# Computed edits to a minibinder against a GNAT family N-acetyltransferase

The target is a GNAT family N-acetyltransferase from Eubacteriales.

Target sequence: MKIKKLTKKHTDDALTLCLDVFLQFEAPDYTEEGVEEFRNTLGNADFVKNLRLYGAFENDELAGVLATRDTNHISLFFVKAEYQRRGIGKRLFLHMLKDCDCKEFTVNSSPYAVEIYRHLGFNETDTEQTTNGIRYTPMKYSQ

Starting minibinder sequence: SRRERKARAALEALERSDLSPAARELVRSIVESAVRGLDPDSPEVRRHAELYARLSREEQRGVRRFFLLNGSIGSYLLARVVWLALRAQ

Structure prediction before any mutation:
């Protein structure tokens, strides 16, 4: 398995992976408005332009994506279903930690992902909130 | 209306797409259903899910990618379609 910072040529594949995993695992917990808002965010050029993207590749196939903005805020973190439970998410996260040189990281976790982030060492910083049909829990990781 | 303008833009993009005929027809049907405000629990959405499930994996990915790039309308129906198809496995 190989992890690397992604370039422009990988962006469409990375965003497609994120939408695919979202539709499979997270969309059931969202309202219609929330699903449209998530898709609109992925299709927003200004949002995408400001991402730092990392990809995990298995046999030259993109298996997982982690994206940050504002240096230390995780905006996207998705692993394909067939590649889950193989430590790929943890390896993406550790690679990002090494590359970023930051002491703290934040995320607004979907209901599905809260336990995953907790396992990585994140702690909730507030209770679950809902905005524009999106349910999320703010969480923080400190090194 | 805003829905009709969004649908026209999506259908114009669909005309230029490299999707297979079956995938293209499904996308068109979803966009048209969304213009009508179709309830995601309606029987028509189940038919969309059946069509989606018969597409190849590459065709299915093409449909999802189309909505990523061009789908300012109908993503809520796509989400239900994908969910129904996964539960049928």
């Amino acid at each position: 398995m190989k992890i690397k910072k992604l370039t422009k040529k990988h962006t469409d594949d990375a965003l497609t992976l994120c939408l695919d995993v979202f539709l499979q695992f997270e969309a059931p917990d969202y309202t219609e408005e929330g699903v449209e808002e998530f898709r609109n965010t992925l299709g927003n050029a200004d949002f995408v332009k400001n991402l730092r993207l990392y990809g995990a590749f298995e046999n030259d196939e993109l298996a997982g994506v982690l994206a940050t903005r504002d240096t230390n805020h995780i905006s996207l973190f998705f692993v394909k279903a067939e590649y889950q439970r193989r430590g790929i998410g943890k390896r993406l996260f550790l690679h990002m930690l090494k590359d970023c040189d930051c002491k703290e990281f934040t995320v607004n976790s979907s209901p599905y992902a809260v336990e995953i982030y907790r396992h990585l060492g994140f702690n909730e910083t507030d209770t679950e909130q809902t905005t524009n049909g999106i349910r999320y829990t703010p969480m923080k990781y400190s090194q | 209306s805003r829905r009709e303008r969004k649908a026209r833009a999506a259908l114009e993009a669909l005309e230029r797409s490299d999707l297979s005929p079956a995938a293209r027809e499904l996308v068109r049907s979803i966009v048209e259903s969304a213009v009508r405000g179709l309830d995601p629990d309606s029987p028509e959405v189940r038919r969309h899910a059946e069509l989606y499930a018969r597409l190849s994996r590459e065709e299915q990915r093409g449909v999802r990618r189309f909505f990523l790039l061009n789908g300012s309308i109908g993503s809520y129906l796509l989400a239900r379609v994908v969910w129904l198809a996964l539960r049928a496995q």

The structures and outcomes reported here are all computed: a structural model considers these effects likely, but no experiment has verified them.

1. The first round makes F67R + S72Y, and the pair comes out behind in the prediction. Phe67 sits on the binder's helix 4 and Ser72 in the loop that follows. In the starting design both make only slight contact with the target, Phe67 with Arg39 and Ser72 with Glu36 and Arg39. The model finds no reliable placement for the new side chains. An arginine at 67 would bring positive charge towards the target's own Arg39, which may count against it, but the round cannot separate the two edits. The starting design remains the running best.

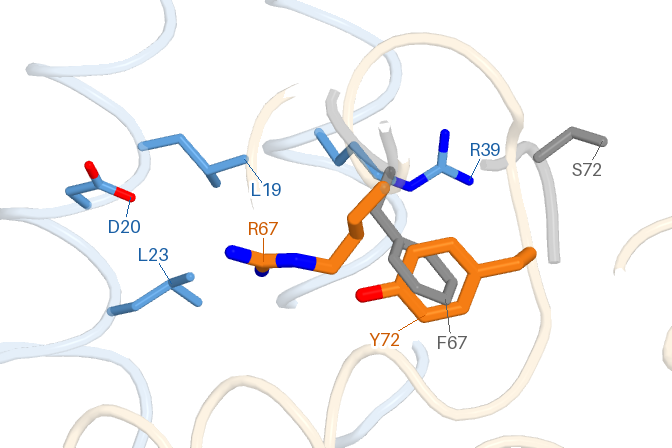
Close-up of F67R + S72Y, with the old side chains in gray, the new ones in orange and the target's Leu19, Asp20, Leu23 and Arg39 in blue. These views use one predicted model apiece and draw its polar contacts as dashes; the text counts only contacts that most of the models share.

2. G71E + G74Y is predicted to weaken binding. Both glycines belong to the binder's loop between helices 4 and 5, and both touch the target through their backbones: Gly71 hydrogen-bonds to the target's Arg39, Gly74 to its Glu36. With glutamate and tyrosine in their place, the model no longer settles on a position for either residue. The likely reason is size, since two bulky side chains now have to fit where there were none. Neither edit is carried forward.

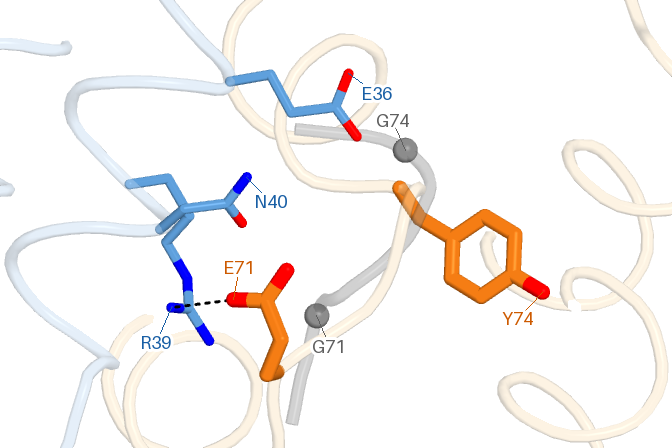
Close-up of G71E + G74Y, with the target's Glu36, Arg39 and Asn40.

3. In this round the single edit is L68I, and predicted affinity falls. Leu68, on helix 4, lies against the target's Leu15, Thr16, Leu19 and Leu42, and its backbone hydrogen-bonds to Arg39. Isoleucine is just as greasy and has the same number of atoms, yet the model cannot place it with confidence. What differs is the shape, as isoleucine branches closer to the backbone, so the pocket may be sensitive to shape as well as to greasiness. Leucine stays in the running best.

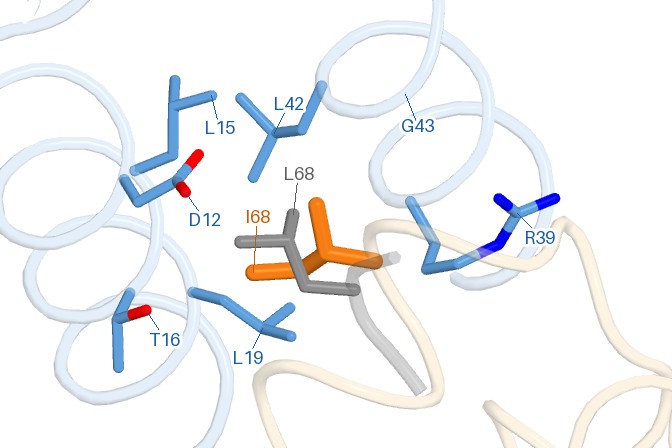
Close-up of L68I, with the target's Asp12, Leu15, Thr16, Leu19, Arg39, Leu42 and Gly43.

4. R65L + G71F comes out behind. Arg65, on helix 4, forms a salt bridge with the target's Asp12, while Gly71 offers its backbone to Arg39. Leucine cannot form a salt bridge, and phenylalanine adds a large ring to the loop. Neither new residue gets a dependable position in the model. Lost charge and added bulk are both plausible causes, and nothing here tells them apart. The running best is unchanged.

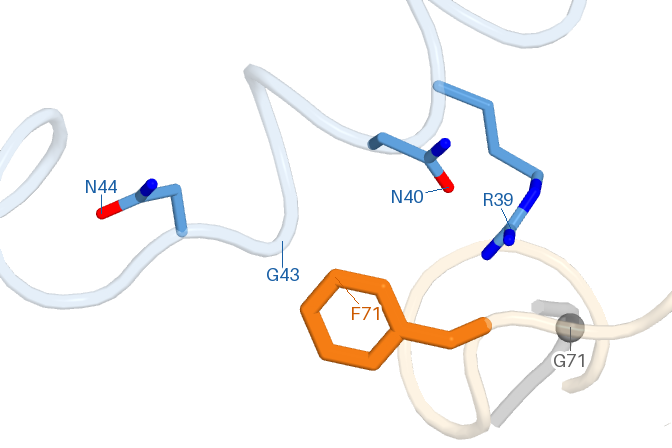
Close-up of G71F, with the target's Arg39, Asn40, Gly43 and Asn44.

5. The next pair, L68F + G71A, is also predicted to weaken binding. It puts a larger aromatic ring where Leu68 touches Leu15, Thr16, Leu19 and Leu42 of the target, and adds a single methyl group at loop position 71, whose backbone bonds to Arg39. Neither contact can be read with confidence afterwards. The ring may simply be too big for the space leucine fills, though with two edits made at once that is only a suspicion. Both are set aside.

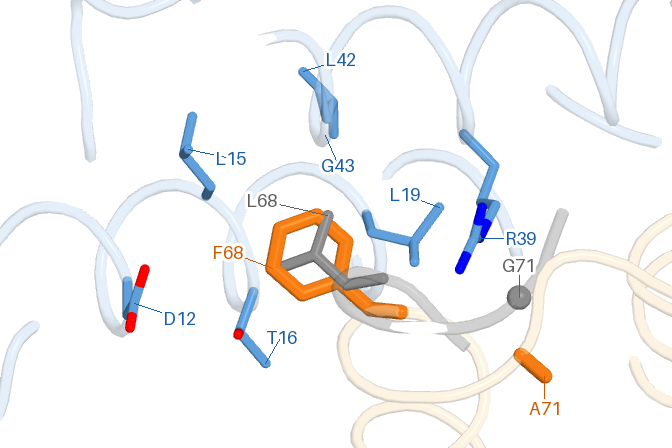
Close-up of L68F + G71A, with the target's Asp12, Leu15, Thr16, Leu19, Arg39, Leu42 and Gly43.

6. G71A is now made alone, and it comes out ahead in the prediction. Alanine keeps the backbone hydrogen bond from position 71 to the target's Arg39, and the backbone of Phe67 gains one to the same residue. In exchange, Leu68 loses its contact with Leu19. Alanine is small, and it usually makes a loop less flexible than glycine does, which may help here. The result also suggests that L68F was the harmful half of the previous pair. G71A joins the running best.

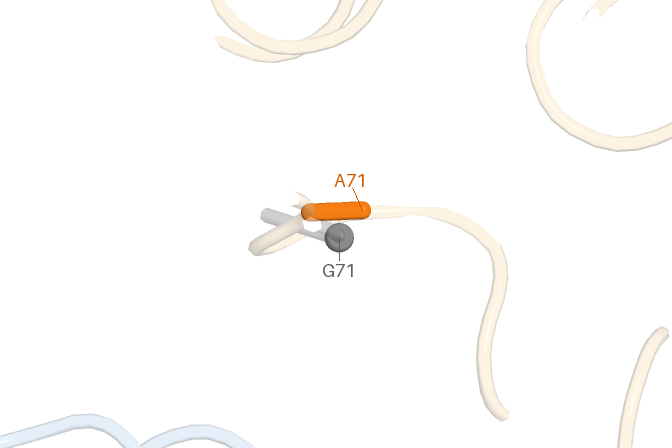
Close-up of G71A, where no target residue is close enough to be drawn.

7. L68I returns, this time on the background with Ala71, and predicted affinity falls by a large margin. Leu68 now rests against the target's Leu15, Thr16 and Leu42 and keeps its backbone bond to Arg39. As before, the model offers no trustworthy position for isoleucine. The same difference in shape remains the simplest explanation, and the change at 71 has not made the site more tolerant. Leu68 is kept.

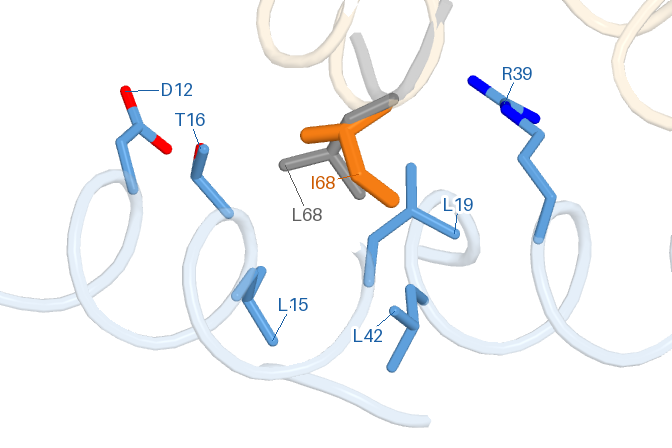
Close-up of L68I, with the target's Asp12, Leu15, Thr16, Leu19, Arg39 and Leu42.

8. R65A + L69M comes out behind the running best. Arg65 now forms salt bridges with two target residues, Asp12 and Asp13, whereas Leu69, further along helix 4, only grazes Asp12 and Arg39. Alanine has neither the charge nor the reach to replace the arginine, and the model is unsure where both new side chains go. Losing the positive charge beside two acids is the likelier problem, but L69M cannot be cleared. Both edits are dropped.

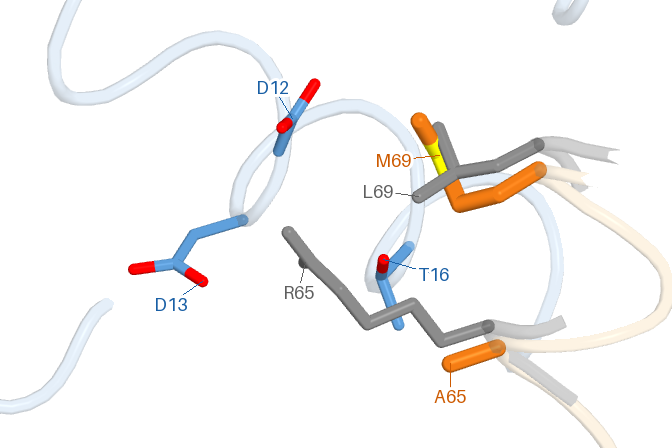
Close-up of R65A + L69M, with the target's Asp12, Asp13 and Thr16.

9. I73V trims one carbon from a loop side chain, and the prediction barely moves: the two designs are about level. Ile73 makes only slight contact with the target's Glu36, and Val73 does the same. Both residues are greasy and similar in shape, and with so little contact at stake a neutral result is unsurprising. The running best keeps isoleucine.

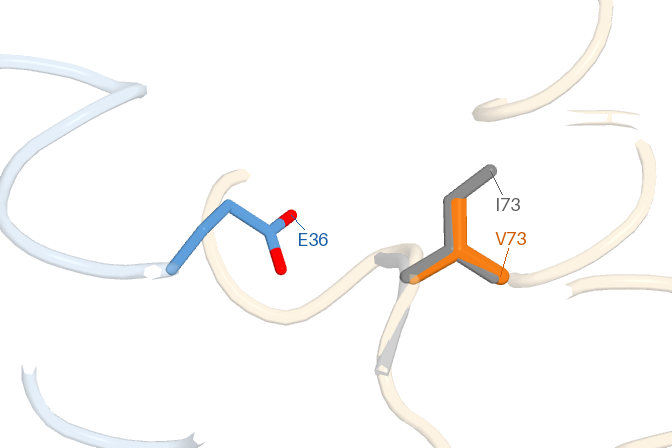
Close-up of I73V, with the target's Glu36.

10. L69M + S75Y is predicted to weaken binding, even though one of the new residues touches far more of the target. Ser75, at the start of helix 5, contacts Arg39 and hydrogen-bonds to Glu36 through its backbone. Tyr75 keeps that bond and reaches Leu19, Leu23, Val35, Glu36 and Arg39, while Met69 has no lasting contact. Elsewhere, Leu68 loses Thr16, Gly74 loses its backbone bond to Glu36, and Leu78 loses Leu23. The bulky tyrosine may disturb its neighbors by more than it gains, but the two edits are not separated. Neither is kept.

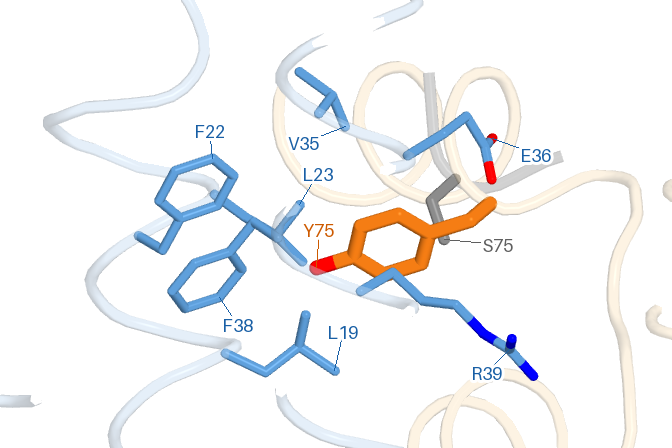
Close-up of S75Y, with the target's Leu19, Phe22, Leu23, Val35, Glu36, Phe38 and Arg39.

11. With V81R, predicted affinity drops sharply. Val81 is on helix 5 and has no lasting contact with the target, so the interface contacts do not explain the loss. The model cannot place Arg81 reliably either. One possibility is that valine helps hold the binder itself together, where a long charged side chain would be unwelcome, but that is a guess. Val81 stays.

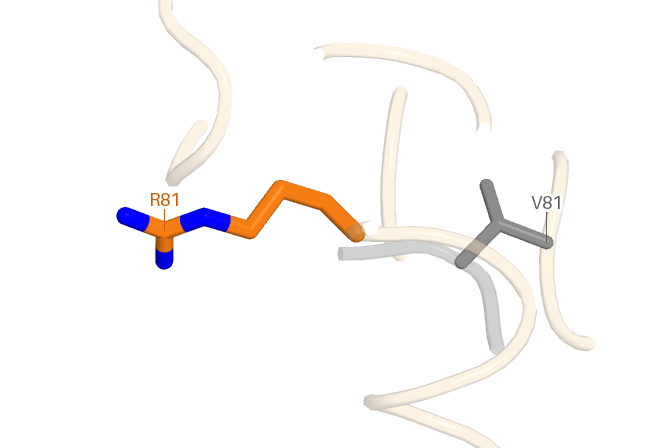
Close-up of V81R, with the variant laid onto the earlier design's pose and no target residue close enough to be drawn.

12. L86R, near the end of helix 5, leaves the prediction about where it was. Leu86 rests against the target's Gln24, and Arg86 does too. Gln24 is polar but uncharged, and either long side chain can apparently lie along it, so swapping grease for charge brings no clear gain or loss. The running best keeps leucine.

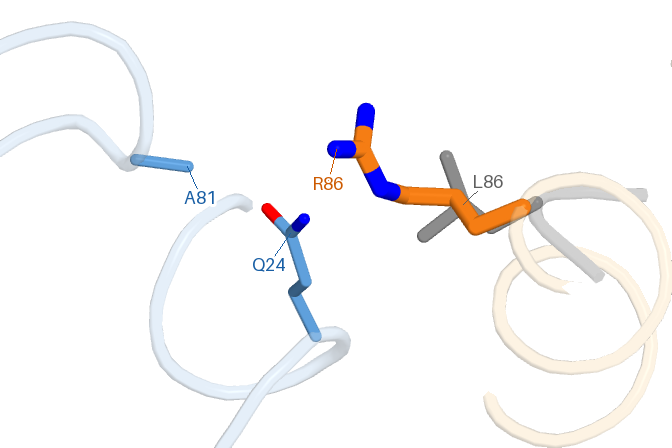
Close-up of L86R, with the target's Gln24 and Ala81.

13. A71I + L78A comes out far behind. Ala71 holds its backbone bond to Arg39 from the loop, and Leu78, on helix 5, presses against the target's Leu23. The edits enlarge the first side chain and cut back the second, and neither has a clear position afterwards. Alanine at 78 is probably too short to cover Leu23 as leucine does, while isoleucine may crowd the loop. How the large loss divides between them is unknown, and both are rejected.

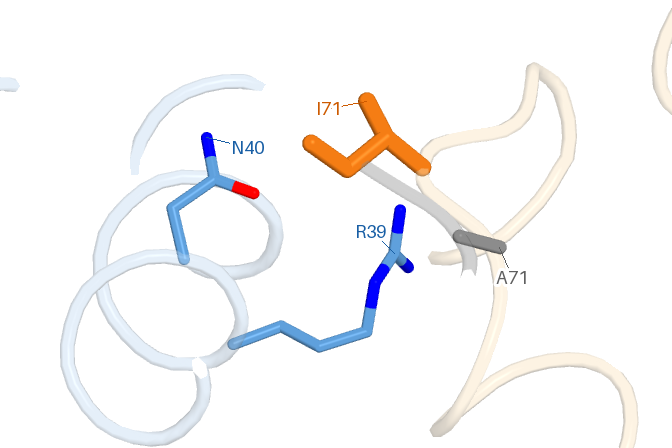
Close-up of A71I, with the target's Arg39 and Asn40.

14. R65M + A71E also weakens predicted binding by a wide margin. Methionine is long enough to replace much of Arg65's bulk but carries no charge to pair with the target's Asp12 and Asp13. Glu71 puts a larger, acidic side chain in the loop where Ala71 bonds to Arg39 through its backbone. Neither residue is placed with confidence. The lost charge is a reasonable suspect, though not a proven one, because the loop changed too. The running best stands.

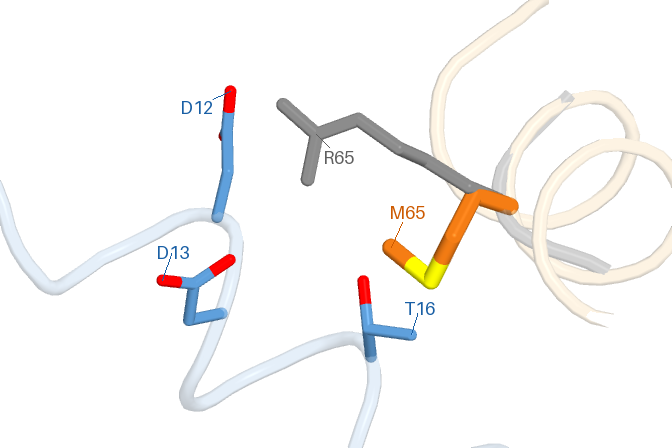
Close-up of R65M, with the variant laid onto the earlier design's pose and the target's Asp12, Asp13 and Thr16.

15. L69R is a single edit on helix 4, and it is predicted to strengthen binding. Like Leu69, Arg69 makes only slight contact with the target's Asp12 and Arg39. Around it, the binder's Arg3 gains a salt bridge with Glu32, Leu68 regains Leu19 and Tyr76 reaches Thr31, while Arg61 loses its salt bridge with Asp13. A positive charge close to Asp12 is a sensible fit, even without a firm contact. L69R enters the running best.

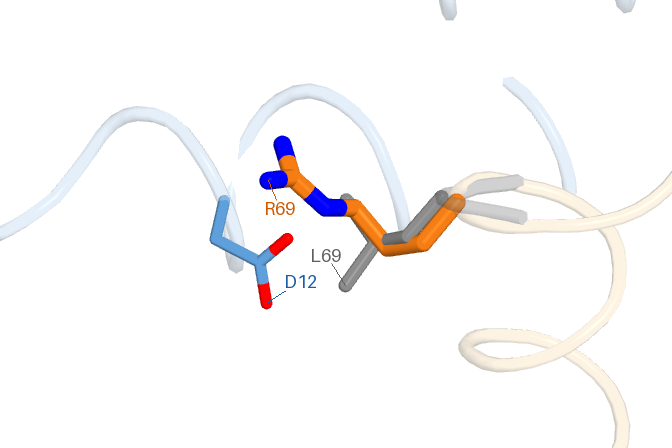
Close-up of L69R, with the target's Asp12.

16. L68I is tried on this newer background, and again predicted affinity falls a long way. This time the model does place the isoleucine. Its backbone bond to Arg39 survives and it still touches Leu19, but the leucine's contacts with Leu15, Thr16 and Leu42 are gone, and Leu78 loses Leu23 as well. The side chain's shape, not its greasiness, seems to be what fails to match. Leucine is retained.

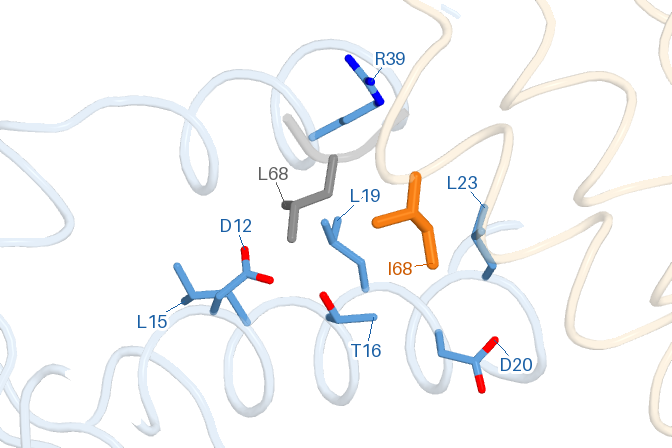
Close-up of L68I, with the target's Asp12, Leu15, Thr16, Leu19, Asp20, Leu23 and Arg39.

17. R64M + F67L comes out ahead. On helix 4, Arg64 has a salt bridge with the target's Asp20; Met64 gives that up but still lies against Asp20 and adds Leu23. Leu67 bonds to Arg39 through its backbone, where Phe67 had only slight contact. Arg57 gains a salt bridge with Glu82, while Leu68 loses Thr16 and Leu19. Greasy methionine suits Leu23, which may offset the lost charge pair, but credit cannot be divided between the edits. Both go into the running best.

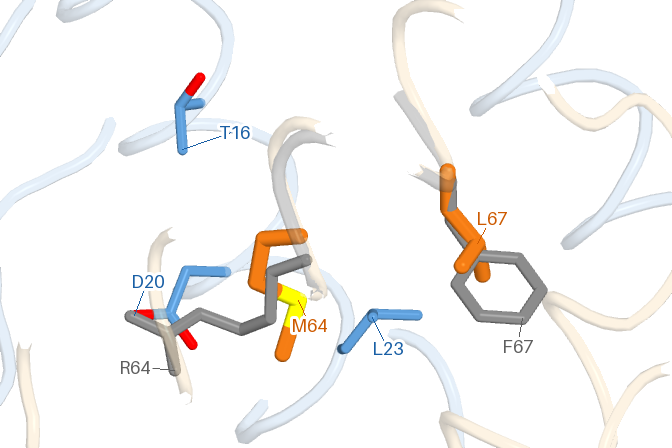
Close-up of R64M + F67L, with the target's Thr16, Asp20 and Leu23.

18. R61K + L67F, which restores phenylalanine at 67, raises predicted affinity again. Lys61 keeps the salt bridge that Arg61 makes with the target's Asp13, as expected when one positive charge replaces another. Phe67 keeps the backbone bond to Arg39. Met64 now also reaches Thr16 and Leu19, and Leu68 recovers Thr16. That fuller greasy contact may account for the gain, though which edit brings it about is unclear. Both are carried forward.

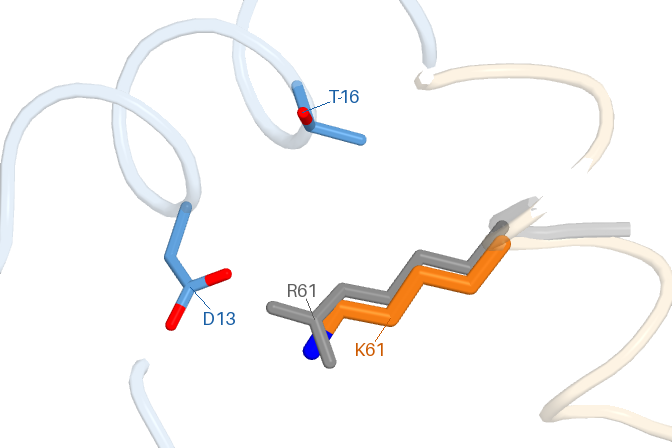
Close-up of R61K, with the target's Asp13 and Thr16.

19. R57K + V82M finishes about level with the running best. Lys57 keeps the positive charge but not Arg57's salt bridge with the target's Glu82. On helix 5, Met82 holds Val82's contact with Gln24 and adds Leu23. The loss and the gain may roughly cancel, although the round cannot show that. Neither edit is adopted.

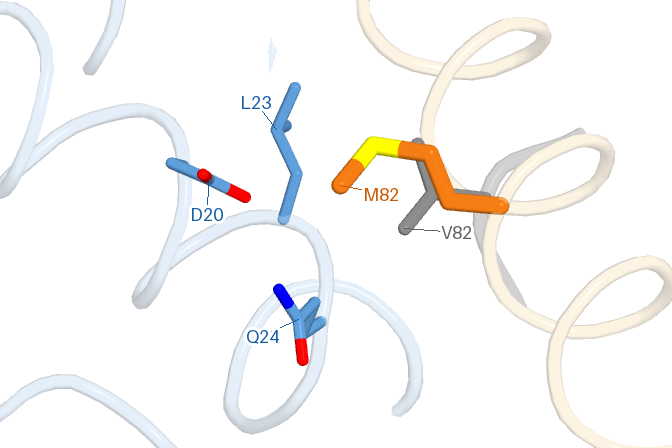
Close-up of V82M, with the target's Asp20, Leu23 and Gln24.

The overall best is therefore the design from round 18. It differs from the start by R61K + R64M + L69R + G71A, and its predicted affinity is far higher.

Final minibinder sequence: SRRERKARAALEALERSDLSPAARELVRSIVESAVRGLDPDSPEVRRHAELYARLSREEQKGVMRFFLRNASIGSYLLARVVWLALRAQ

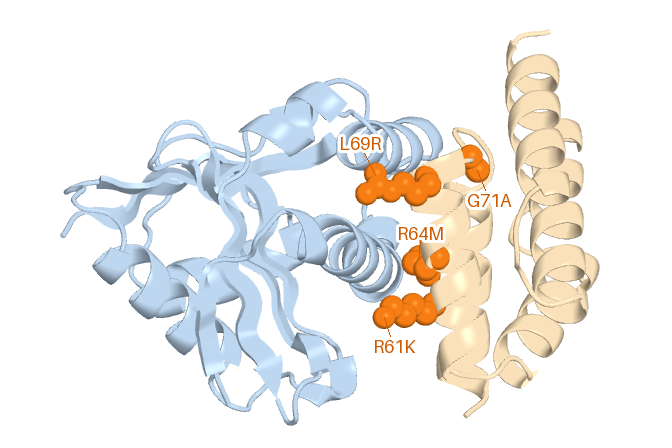
The whole final complex, with the target in pale blue, the binder in pale orange and the side chains that differ from the start as orange spheres.

What this target wants from a binder, as far as the predictions go, is a helix that combines positive charge with a well-fitted greasy patch, followed by a compact loop.

The clearest lesson is at position 68. Leucine fits against the target's Leu15, Thr16 and Leu42, and isoleucine loses on all three backgrounds tried. Phenylalanine also loses, in a pair whose other edit does well alone.

The acidic residues Asp12 and Asp13 favor positive side chains. Arg65 pairs with both in the final model, and leucine, alanine and methionine there all fall behind, though always alongside a second edit. Arginine at 69 helps by itself, and in the final model it forms a salt bridge with Asp12. Lysine at 61 keeps the pairing with Asp13. At 64, methionine covers Thr16, Leu19, Asp20 and Leu23, and it arrives in a winning pair.

In the loop, the predictions favor a small residue at 71: alanine beats glycine, while glutamate, phenylalanine and isoleucine appear only in losing pairs. Gly74 and Ser75 bond to Glu36 through their backbones, and the bulky replacements tried there also lose, again in company.

On helix 5, Leu78 is best left to cover Leu23, with the caution that its one replacement was paired. Arginine at 81 is to be avoided, for reasons the contacts do not show. Positions 73 and 86 tolerate the single changes tried, so they look like poor places to seek large gains.